Designing a nanobody against 4a-hydroxytetrahydrobiopterin dehydratase

The target is 4a-hydroxytetrahydrobiopterin dehydratase from Thiotrichaceae: MSAENLDQAWKVSKRPANISRSFQFETYDALRQFLDDLADVSEKAGYYPNLNFTRTQVNVSIESDADELGSREYQFAEQTDALLTQQAA

The starting nanobody, numbered sequentially along its chain: QVQLVESGGGLVQAGASLRLSCAASGSIINLPIIIMGWYRQAPGKQRELVAAILGRNASTNYADSVKGRFTISRDRAKNMVYLQMNSLKPEDTAVYYCNFEVFGSSGEKESWGQGTQVTVSS

Co-folded model of the target and the binder:
Amino acid sequence: MSAENLDQAWKVSKRPANISRSFQFETYDALRQFLDDLADVSEKAGYYPNLNFTRTQVNVSIESDADELGSREYQFAEQTDALLTQQAA
Amino acid sequence: QVQLVESGGGLVQAGASLRLSCAASGSIINLPIIIMGWYRQAPGKQRELVAAILGRNASTNYADSVKGRFTISRDRAKNMVYLQMNSLKPEDTAVYYCNFEVFGSSGEKESWGQGTQVTVSS
């Protein structure tokens, strides 16, 4: 997993090294369901991202304690993106 | 089991300030993904979210009607959540409820306090 394979909606930043993406929702209930699903992903991965939210938006920020992001961080981003298809149900 | 106890409600004049407090049992505020918030319900209306804060990150969310007037905060050491309400208006009159919502497959999903009445007279 590398930055080249990352969905372009993820913003890549340095110092500190992180990737972040904002997820939009039509209702607060949909936002809360997203948080519930993301918490399950985080528990299984053993990693919890930094989160910021509004009534209709969640910003997910994935950071590394190293100088550079690695495959673990990019894999987490992919798993987070997969939640978008789960919410279509 | 988490118990939530609200305090700080009362009767005040328009333009006054109040500070609501919510005491939570246990160390729930330190859970990885938790939203702590204040809801209110006026007579004849549906309950609405007033303000919310994410536990560890302190990210906040406010209803448009209270932005700039209300501030949510927490004290992780005391397991407390606060709502500072400034420039109160009669339309802020409601029962205010503290709510903790835990996300994921573990722990208690949601807890509510019993509510505290806020009445703002003109």
């Amino acid at each position: 997993m590398s930055a080249e394979n990352l969905d372009q909606a993820w913003k890549v930043s340095k110092r500190p090294a992180n990737i972040s993406r904002s997820f939009q929702f039509e209702t607060y209930d949909a936002l809360r369901q997203f948080l519930d699903d993301l918490a399950d992903v985080s528990e299984k991965a053993g990693y919890y991202p930094n989160l910021n939210f509004t009534r209709t938006q969640v910003n997910v920020s994935i950071e590394s304690d190293a100088d550079e992001l690695g495959s673990r961080e990019y894999q987490f981003a992919e798993q987070t993106d997969a939640l978008l298809t789960q919410q279509a149900a | 089991q988490v118990q939530l106890v609200e305090s700080g409600g009362g009767l005040v004049q328009a333009g006054a300030s109040l500070r609501l407090s919510c005491a939570a049992s246990g160390s729930i505020i330190n859970l990885p993904i938790i939203i702590m918030g204040w809801y209110r319900q006026a007579p004849g209306k549906q309950r609405e979210l007033v303000a919310a804060i994410l536990g560890r990150n302190a990210s906040t969310n406010y209803a448009d009607s209270v932005k700039g007037r209300f501030t949510i905060s927490r004290d992780r050491a005391k397991n407390m959540v606060y709502l500072q309400m400034n420039s109160l208006k009669p339309e802020d009159t409601a029962v205010y409820y503290c709510n903790f919502e835990v996300f994921g497959s573990s722990g208690e999903k949601e807890s509510w306090g019993q509510g505290t009445q806020v009445t703002v007279s003109s």

Every structure and binding outcome here comes from prediction, and nothing has been measured.

The first candidate carries Pro32→Ser and Ser105→Ala, and it comes out behind the starting baseline in the prediction. In the binder's CDR1, Pro32 rests against the target's Tyr48, which serine only grazes. In CDR3, Ser105 hydrogen-bonds to the target's Asp40 and Glu43, while alanine, lacking a hydroxyl, keeps no lasting contact. Either loss could be responsible.

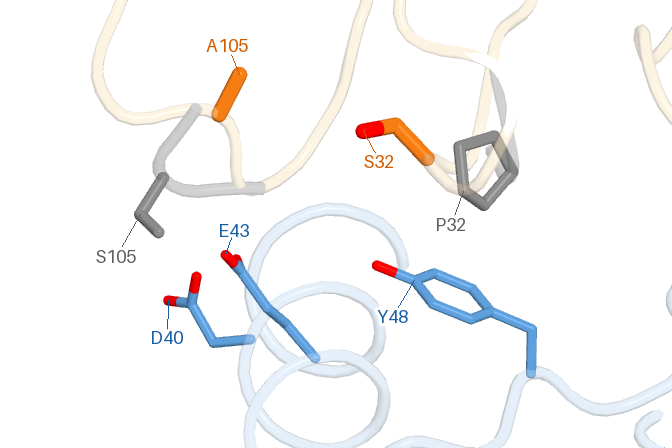
Ser105→Ala and Pro32→Ser with the target's Asp40, Glu43 and Tyr48, showing old side chains in gray, new ones in orange and target residues in blue. Only one of the repeated predictions is pictured each time, with dashes for its possible hydrogen bonds; the discussion ignores those that don't recur across predictions.

With Glu101→Asp and Ser105→Asn, both in CDR3, the prediction falls far behind. The binder's Glu101 normally forms a salt bridge with the target's Arg32. Aspartate keeps the charge but shortens the reach, and asparagine is bulkier than serine. The candidate has no reliable modelled placement, so its contacts cannot tell us which matters.

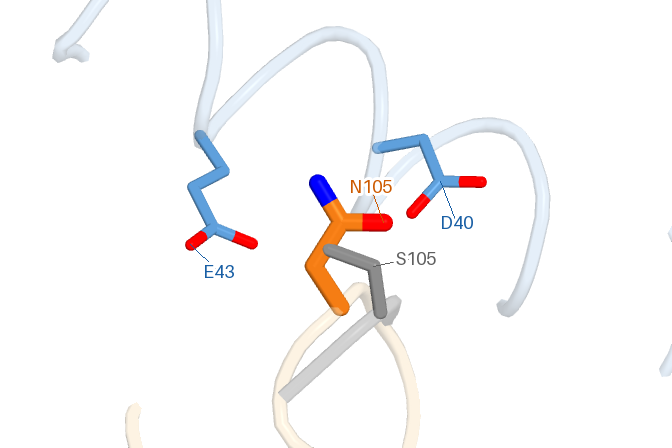
Ser105→Asn near the target's Asp40 and Glu43.

Pairing Pro32→Asn with Ile35→Thr also leaves the candidate far behind in the prediction, with its position on the target uncertain. The baseline's Ile35 lies against the target's Leu35 and Phe53. Both substitutions put polar groups where nonpolar side chains meet the target, which plausibly weakens the packing.

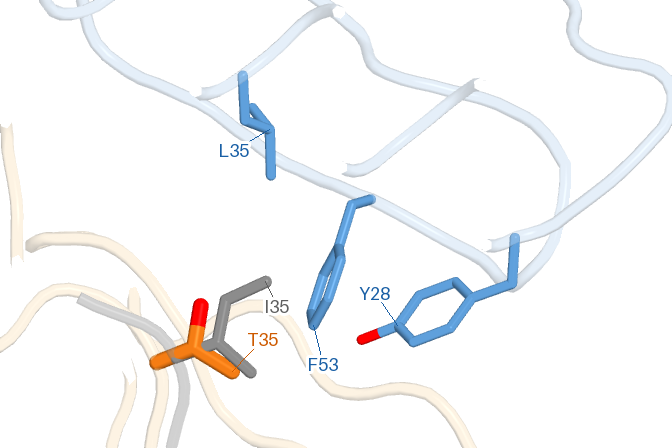
Ile35→Thr, overlaid on the baseline's pose, with the target's Tyr28, Leu35 and Phe53.

Next come Asn61→Gly and Gly104→Lys, which finish far behind in the prediction. In the baseline, CDR2's Asn61 sits against the target's Phe53, Thr54 and Arg55, and the backbone of CDR3's Gly104 hydrogen-bonds to the target's Asp36. No dependable complex emerges. One substitution removes a contacting side chain, and the other may crowd a close backbone approach.

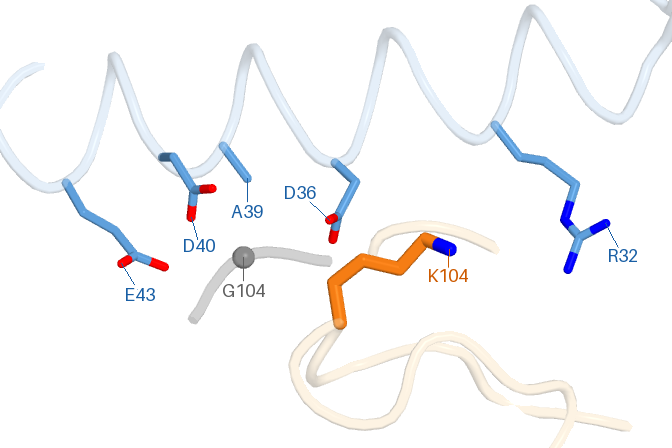
Gly104→Lys, overlaid on the baseline's pose, with the target's Asp36, Ala39 and Asp40.

Ile35→Leu with Ser59→Asp comes out far behind in the prediction, again without a trustworthy placement. The binder's Ser59, in CDR2, nestles against the target's Asn52 and Phe53, hydrogen-bonding to the former and to the latter's backbone. A charge may be hard to accommodate there, though leucine's different branching could also disturb the fit.

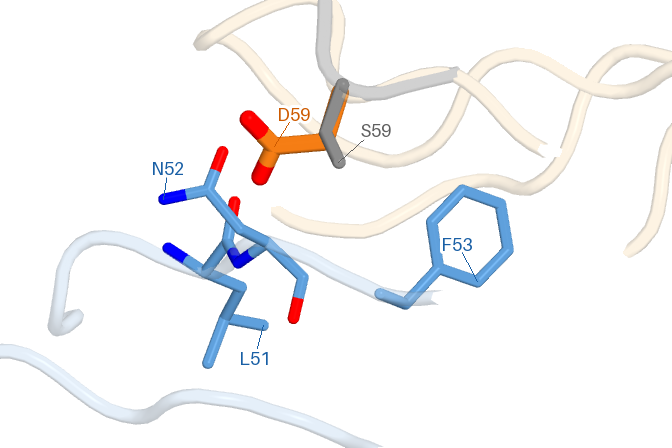
Ser59→Asp, overlaid on the baseline's pose, with the target's Leu51, Asn52 and Phe53.

The candidate with Asn61→Asp and Glu108→Gly comes out ahead in the prediction. The binder's Asp61 keeps contact with the target's Thr54 and gains a hydrogen bond to the backbone of Arg55, whose positive charge should suit it. In CDR3, Glu108 had no persistent contact, whereas Gly108 makes a backbone hydrogen bond to the target's Asp36. Either could help, and both enter the baseline.

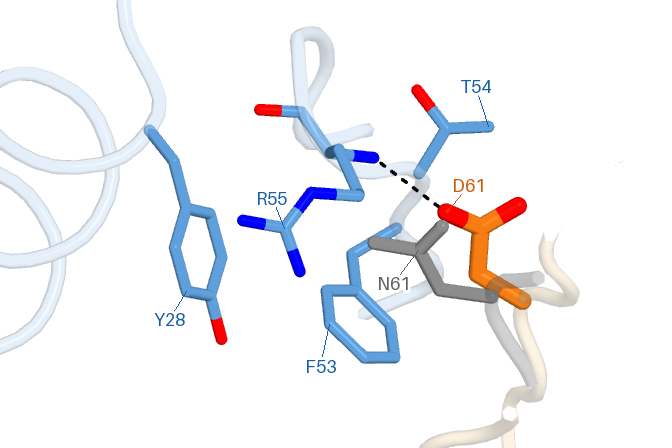
Asn61→Asp with the target's Phe53, Thr54 and Arg55.

Ile28→Gly and Leu31→His, both in CDR1, move the prediction ahead again and are carried forward. Neither old side chain engages the target consistently. Gly28 does not either, and His31 just brushes the target's Tyr48, while the binder's Ser105 loses its backbone bond to the target's Glu43. The contacts do not explain this gain.

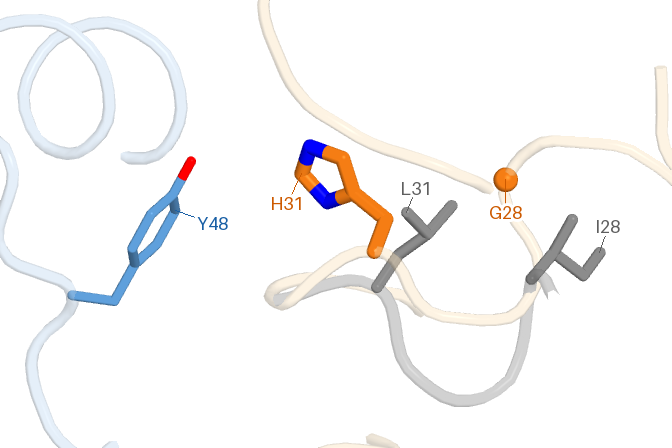
Leu31→His and Ile28→Gly with the target's Tyr48.

Substituting Ala52→Glu and Leu54→Gly in CDR2 puts the candidate far behind in the prediction. Both original residues lean on the target's Phe53, and Leu54 also covers its Leu51. Glutamate hydrogen-bonds to the target's Tyr28 instead, and glycine hardly reaches Phe53. The binder also loses Ile35's contact with the target's Leu35 and Asp61's salt bridge to the target's Arg55. A new polar bond seems poor compensation for so much nonpolar contact.

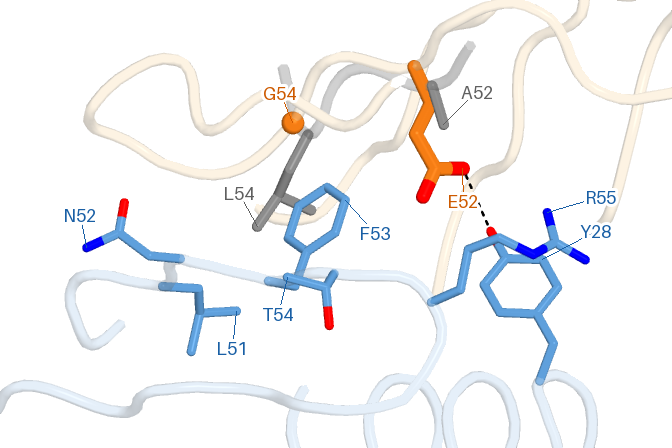
Ala52→Glu and Leu54→Gly with the target's Tyr28, Leu51 and Phe53.

Gly104→Ser together with Ser105→Asp comes out behind in the prediction. The binder's backbone bonds to the target's Asp36 and Asp40 disappear. Ser104 only skims the target's Asp36 and Ala39, and Asp105 lands against its Glu43, where the like charges probably repel. Farther away, the binder's Ala52 and Ser59 lose their packing against the target's Phe53.

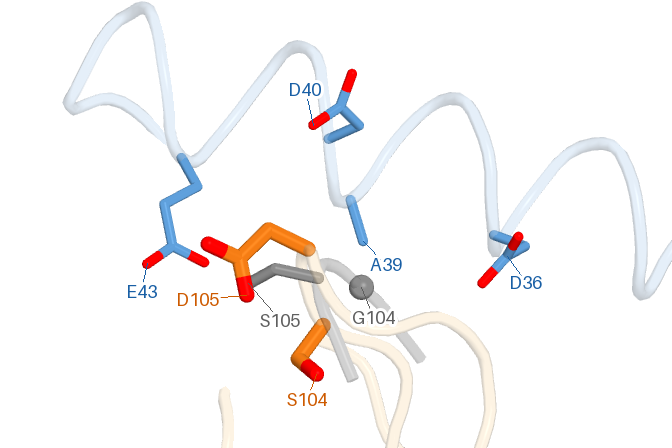
Ser105→Asp and Gly104→Ser with the target's Asp36, Ala39, Asp40 and Glu43.

A candidate bearing Ser59→Thr and Gly104→Asn trails far behind in the prediction. Thr59 loses serine's bond to the backbone of the target's Phe53, and Asn104 loses glycine's bond to the target's Asp36, leaving only glancing contacts. The nanobody shifts, and its Ile35, Ala52 and Leu54 each give up nonpolar contact. Both sites may have little spare room.

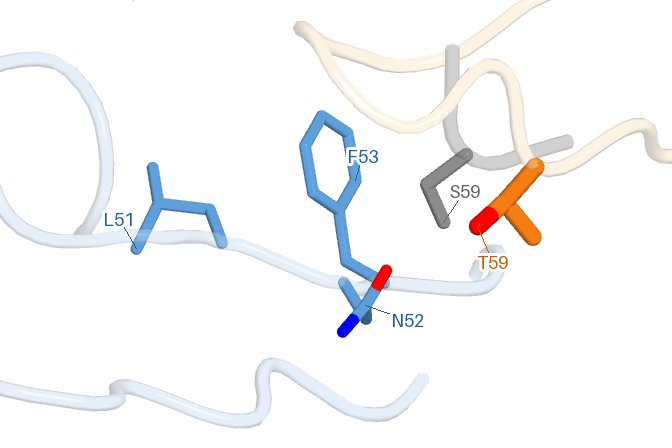
Ser59→Thr with the target's Leu51, Asn52 and Phe53.

When Ser59→Thr is paired with Ser105→Asn, the prediction is behind the baseline. Asn105 preserves the backbone bond to the target's Asp40, but Thr59 touches only the target's Asn52 and lets go of Phe53, so threonine's extra methyl is the likelier culprit. The setback is smaller than the previous one, suggesting that asparagine is harder to fit at binder position 104 than at 105.

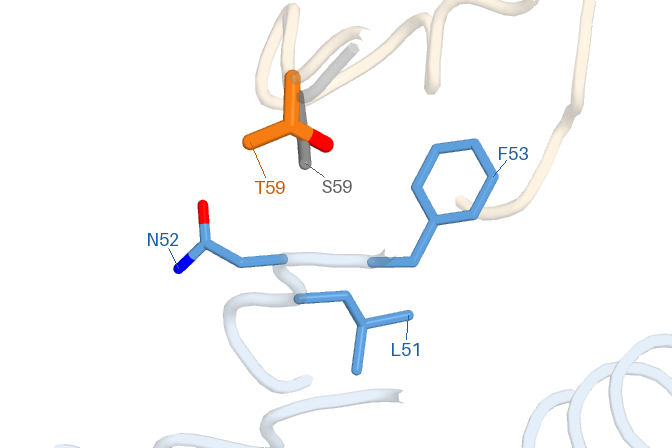
Ser59→Thr beside the target's Leu51, Asn52 and Phe53.

Glu101→Asp and Phe103→Ser send the prediction far behind. The binder's Asp101 still pairs with the target's Arg32 but sits near the like charge of its Asp36. The ring of CDR3's Phe103 spans the target's Arg32, Leu35 and Asp36, whereas serine reaches only Asp36, with a hydrogen bond. Lost aromatic packing and charge repulsion may both contribute.

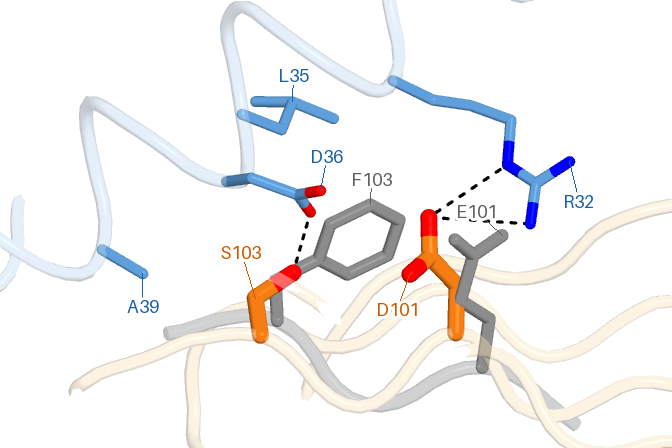
Phe103→Ser and Glu101→Asp with the target's Arg32, Leu35 and Asp36.

For Thr60→Gly with Gly104→Asp, the predicted result is far behind. CDR2's Thr60 only grazes the target's Phe53, so glycine gives up little directly. Asp104 loses the backbone bond to the target's Asp36 and brings negative charge to an acidic helix. The binder's Ser59 and Ser105 also release the target's Phe53 and Asp40, respectively. Every replacement for Gly104 so far has accompanied a setback, hinting that any side chain crowds it.

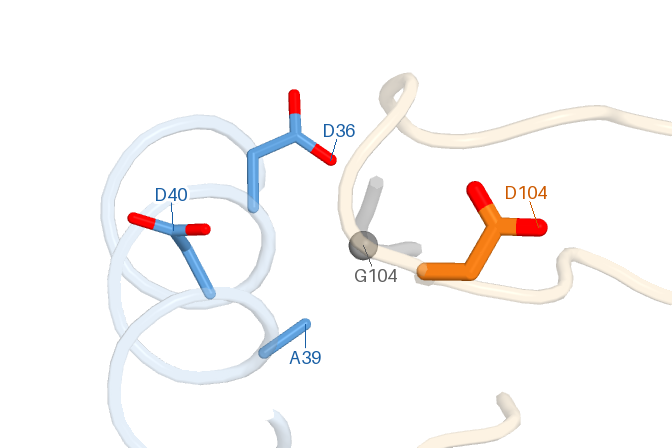
Gly104→Asp with the target's Asp36, Ala39 and Asp40.

The combination of Glu101→Trp and Ser105→Arg lands far behind in the prediction. Tryptophan lies against the target's Arg32 and Asp36 but cannot replace the salt bridge. Arginine might seem suited to this acidic surface, yet it forms no salt bridge either. It rests on the target's Glu43 and moves its backbone bond there from Asp40.

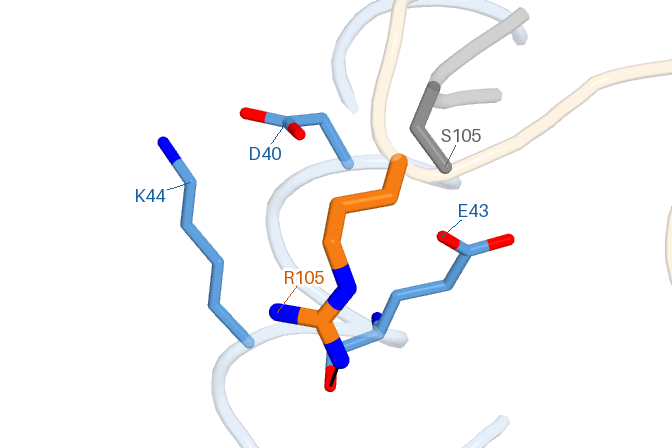
Ser105→Arg with the target's Asp40, Glu43 and Lys44.

Phe103→Asn plus Glu110→Phe comes out far behind in the prediction, and the complex cannot be modelled with confidence. Like Glu101, CDR3's Glu110 forms a salt bridge with the target's Arg32 in the baseline. Removing that charge along with the Phe103 ring probably undermines CDR3's hold on the helix.

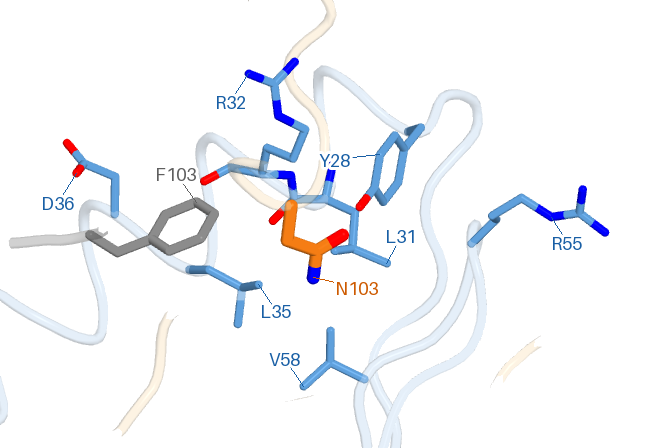
Phe103→Asn, overlaid on the baseline's pose, with the target's Arg32, Leu35 and Asp36.

With Ser59→Arg and Glu101→Asp, the candidate drops far behind in the prediction. Asp101 retains the salt bridge to the target's Arg32. Arg59 touches the target's Asn52 but loses both the packing and the backbone bond at Phe53, and the binder's Asp61 slips off the target's Thr54. This fits a need for a small residue at 59, although Asp101 has also appeared only in large setbacks.

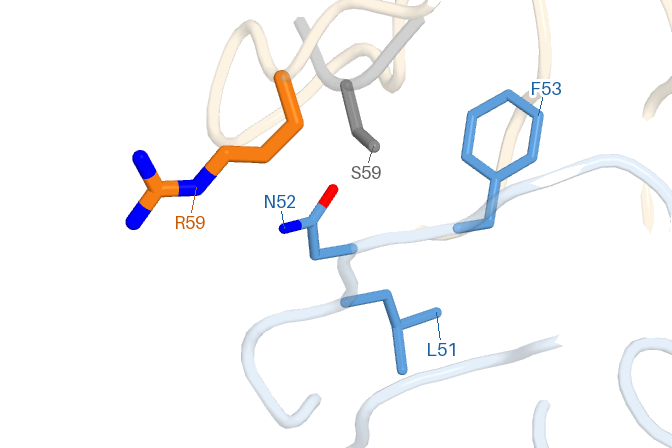
Ser59→Arg with the target's Leu51, Asn52 and Phe53.

Arg56→Gly and Gly107→Leu come out about level in the prediction, so the baseline stays. CDR2 loses Arg56's hydrogen bond to the backbone of the target's Tyr48, and CDR3 loses Gly107's faint touch on the target's Asp36. Meanwhile, the binder's Ser105 and Ser106 gain hydrogen bonds to the target's Asp40 and Glu43, respectively. The lost contacts may be dispensable or simply offset.

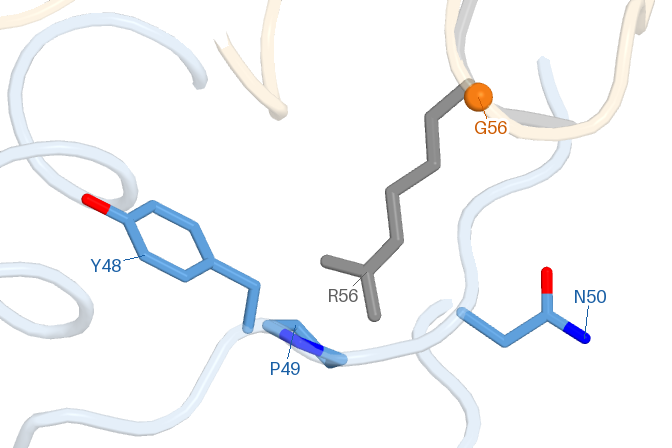
Arg56→Gly with the target's Tyr48, Pro49 and Asn50.

Ile29→Val in CDR1 and Val102→Ala in CDR3 bring the candidate out ahead in the prediction, and both are kept. Neither position holds a stable contact before or after. Elsewhere, the binder's framework Leu49 gains a backbone bond to the target's Arg55 and its Asp61 settles against the target's Phe53 and Arg55, while its Ile35 leaves the target's Leu35. Smaller side chains may let the loops seat differently, but any such effect is indirect.

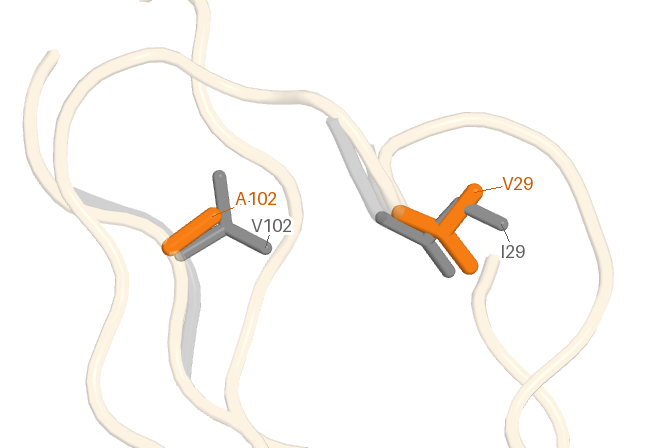
Val102→Ala and Ile29→Val, with no target residue close enough to show.

This is the best design overall, far ahead of the start in the prediction and with a confidently modelled interface. It carries Ile28→Gly, Ile29→Val, Leu31→His, Asn61→Asp, Val102→Ala and Glu108→Gly.

Its sequence is: QVQLVESGGGLVQAGASLRLSCAASGSGVNHPIIIMGWYRQAPGKQRELVAAILGRNASTDYADSVKGRFTISRDRAKNMVYLQMNSLKPEDTAVYYCNFEAFGSSGGKESWGQGTQVTVSS

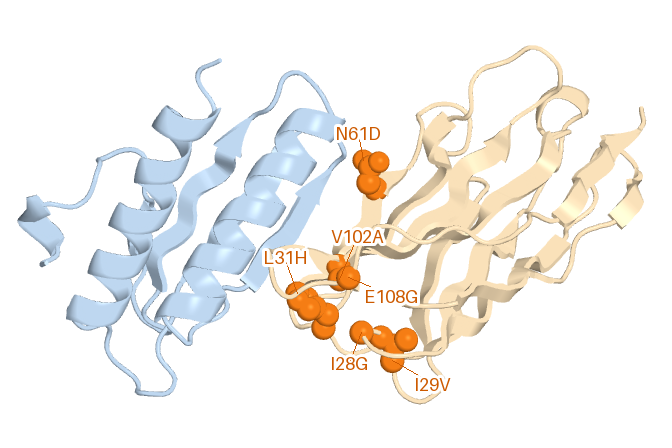
The whole final complex, with the target in pale blue, the binder in pale orange and side chains that differ from the start as orange spheres.

Because every substitution comes paired, the lessons for single positions are inferences. Along the target's strand, the predictions favor nonpolar cover for Leu51 and Phe53 from the binder's Ile33, Ile35, Ala52 and Leu54, with Asn57 and a small Ser59 bonding to the target's backbone. They favor binder Pro32 against the target's Tyr48, and binder Leu49 and an acidic Asp61 at the target's Arg55.

Along the target's helix, the predictions favor glutamates at binder positions 101 and 110 to pair with Arg32, and a phenylalanine at 103 to span Arg32, Leu35 and Asp36. The binder's Gly104, Ser105 and Ser106 supply compact hydrogen-bonding partners for the target's Asp36, Asp40 and Glu43. The changes to avoid are polar replacements in the nonpolar patches, added bulk at binder positions 59 and 104, and acidic side chains at 104 or 105. The predicted gains come from keeping these anchors, placing an acid beside the target's Arg55 and altering loop residues that start out making no lasting contact.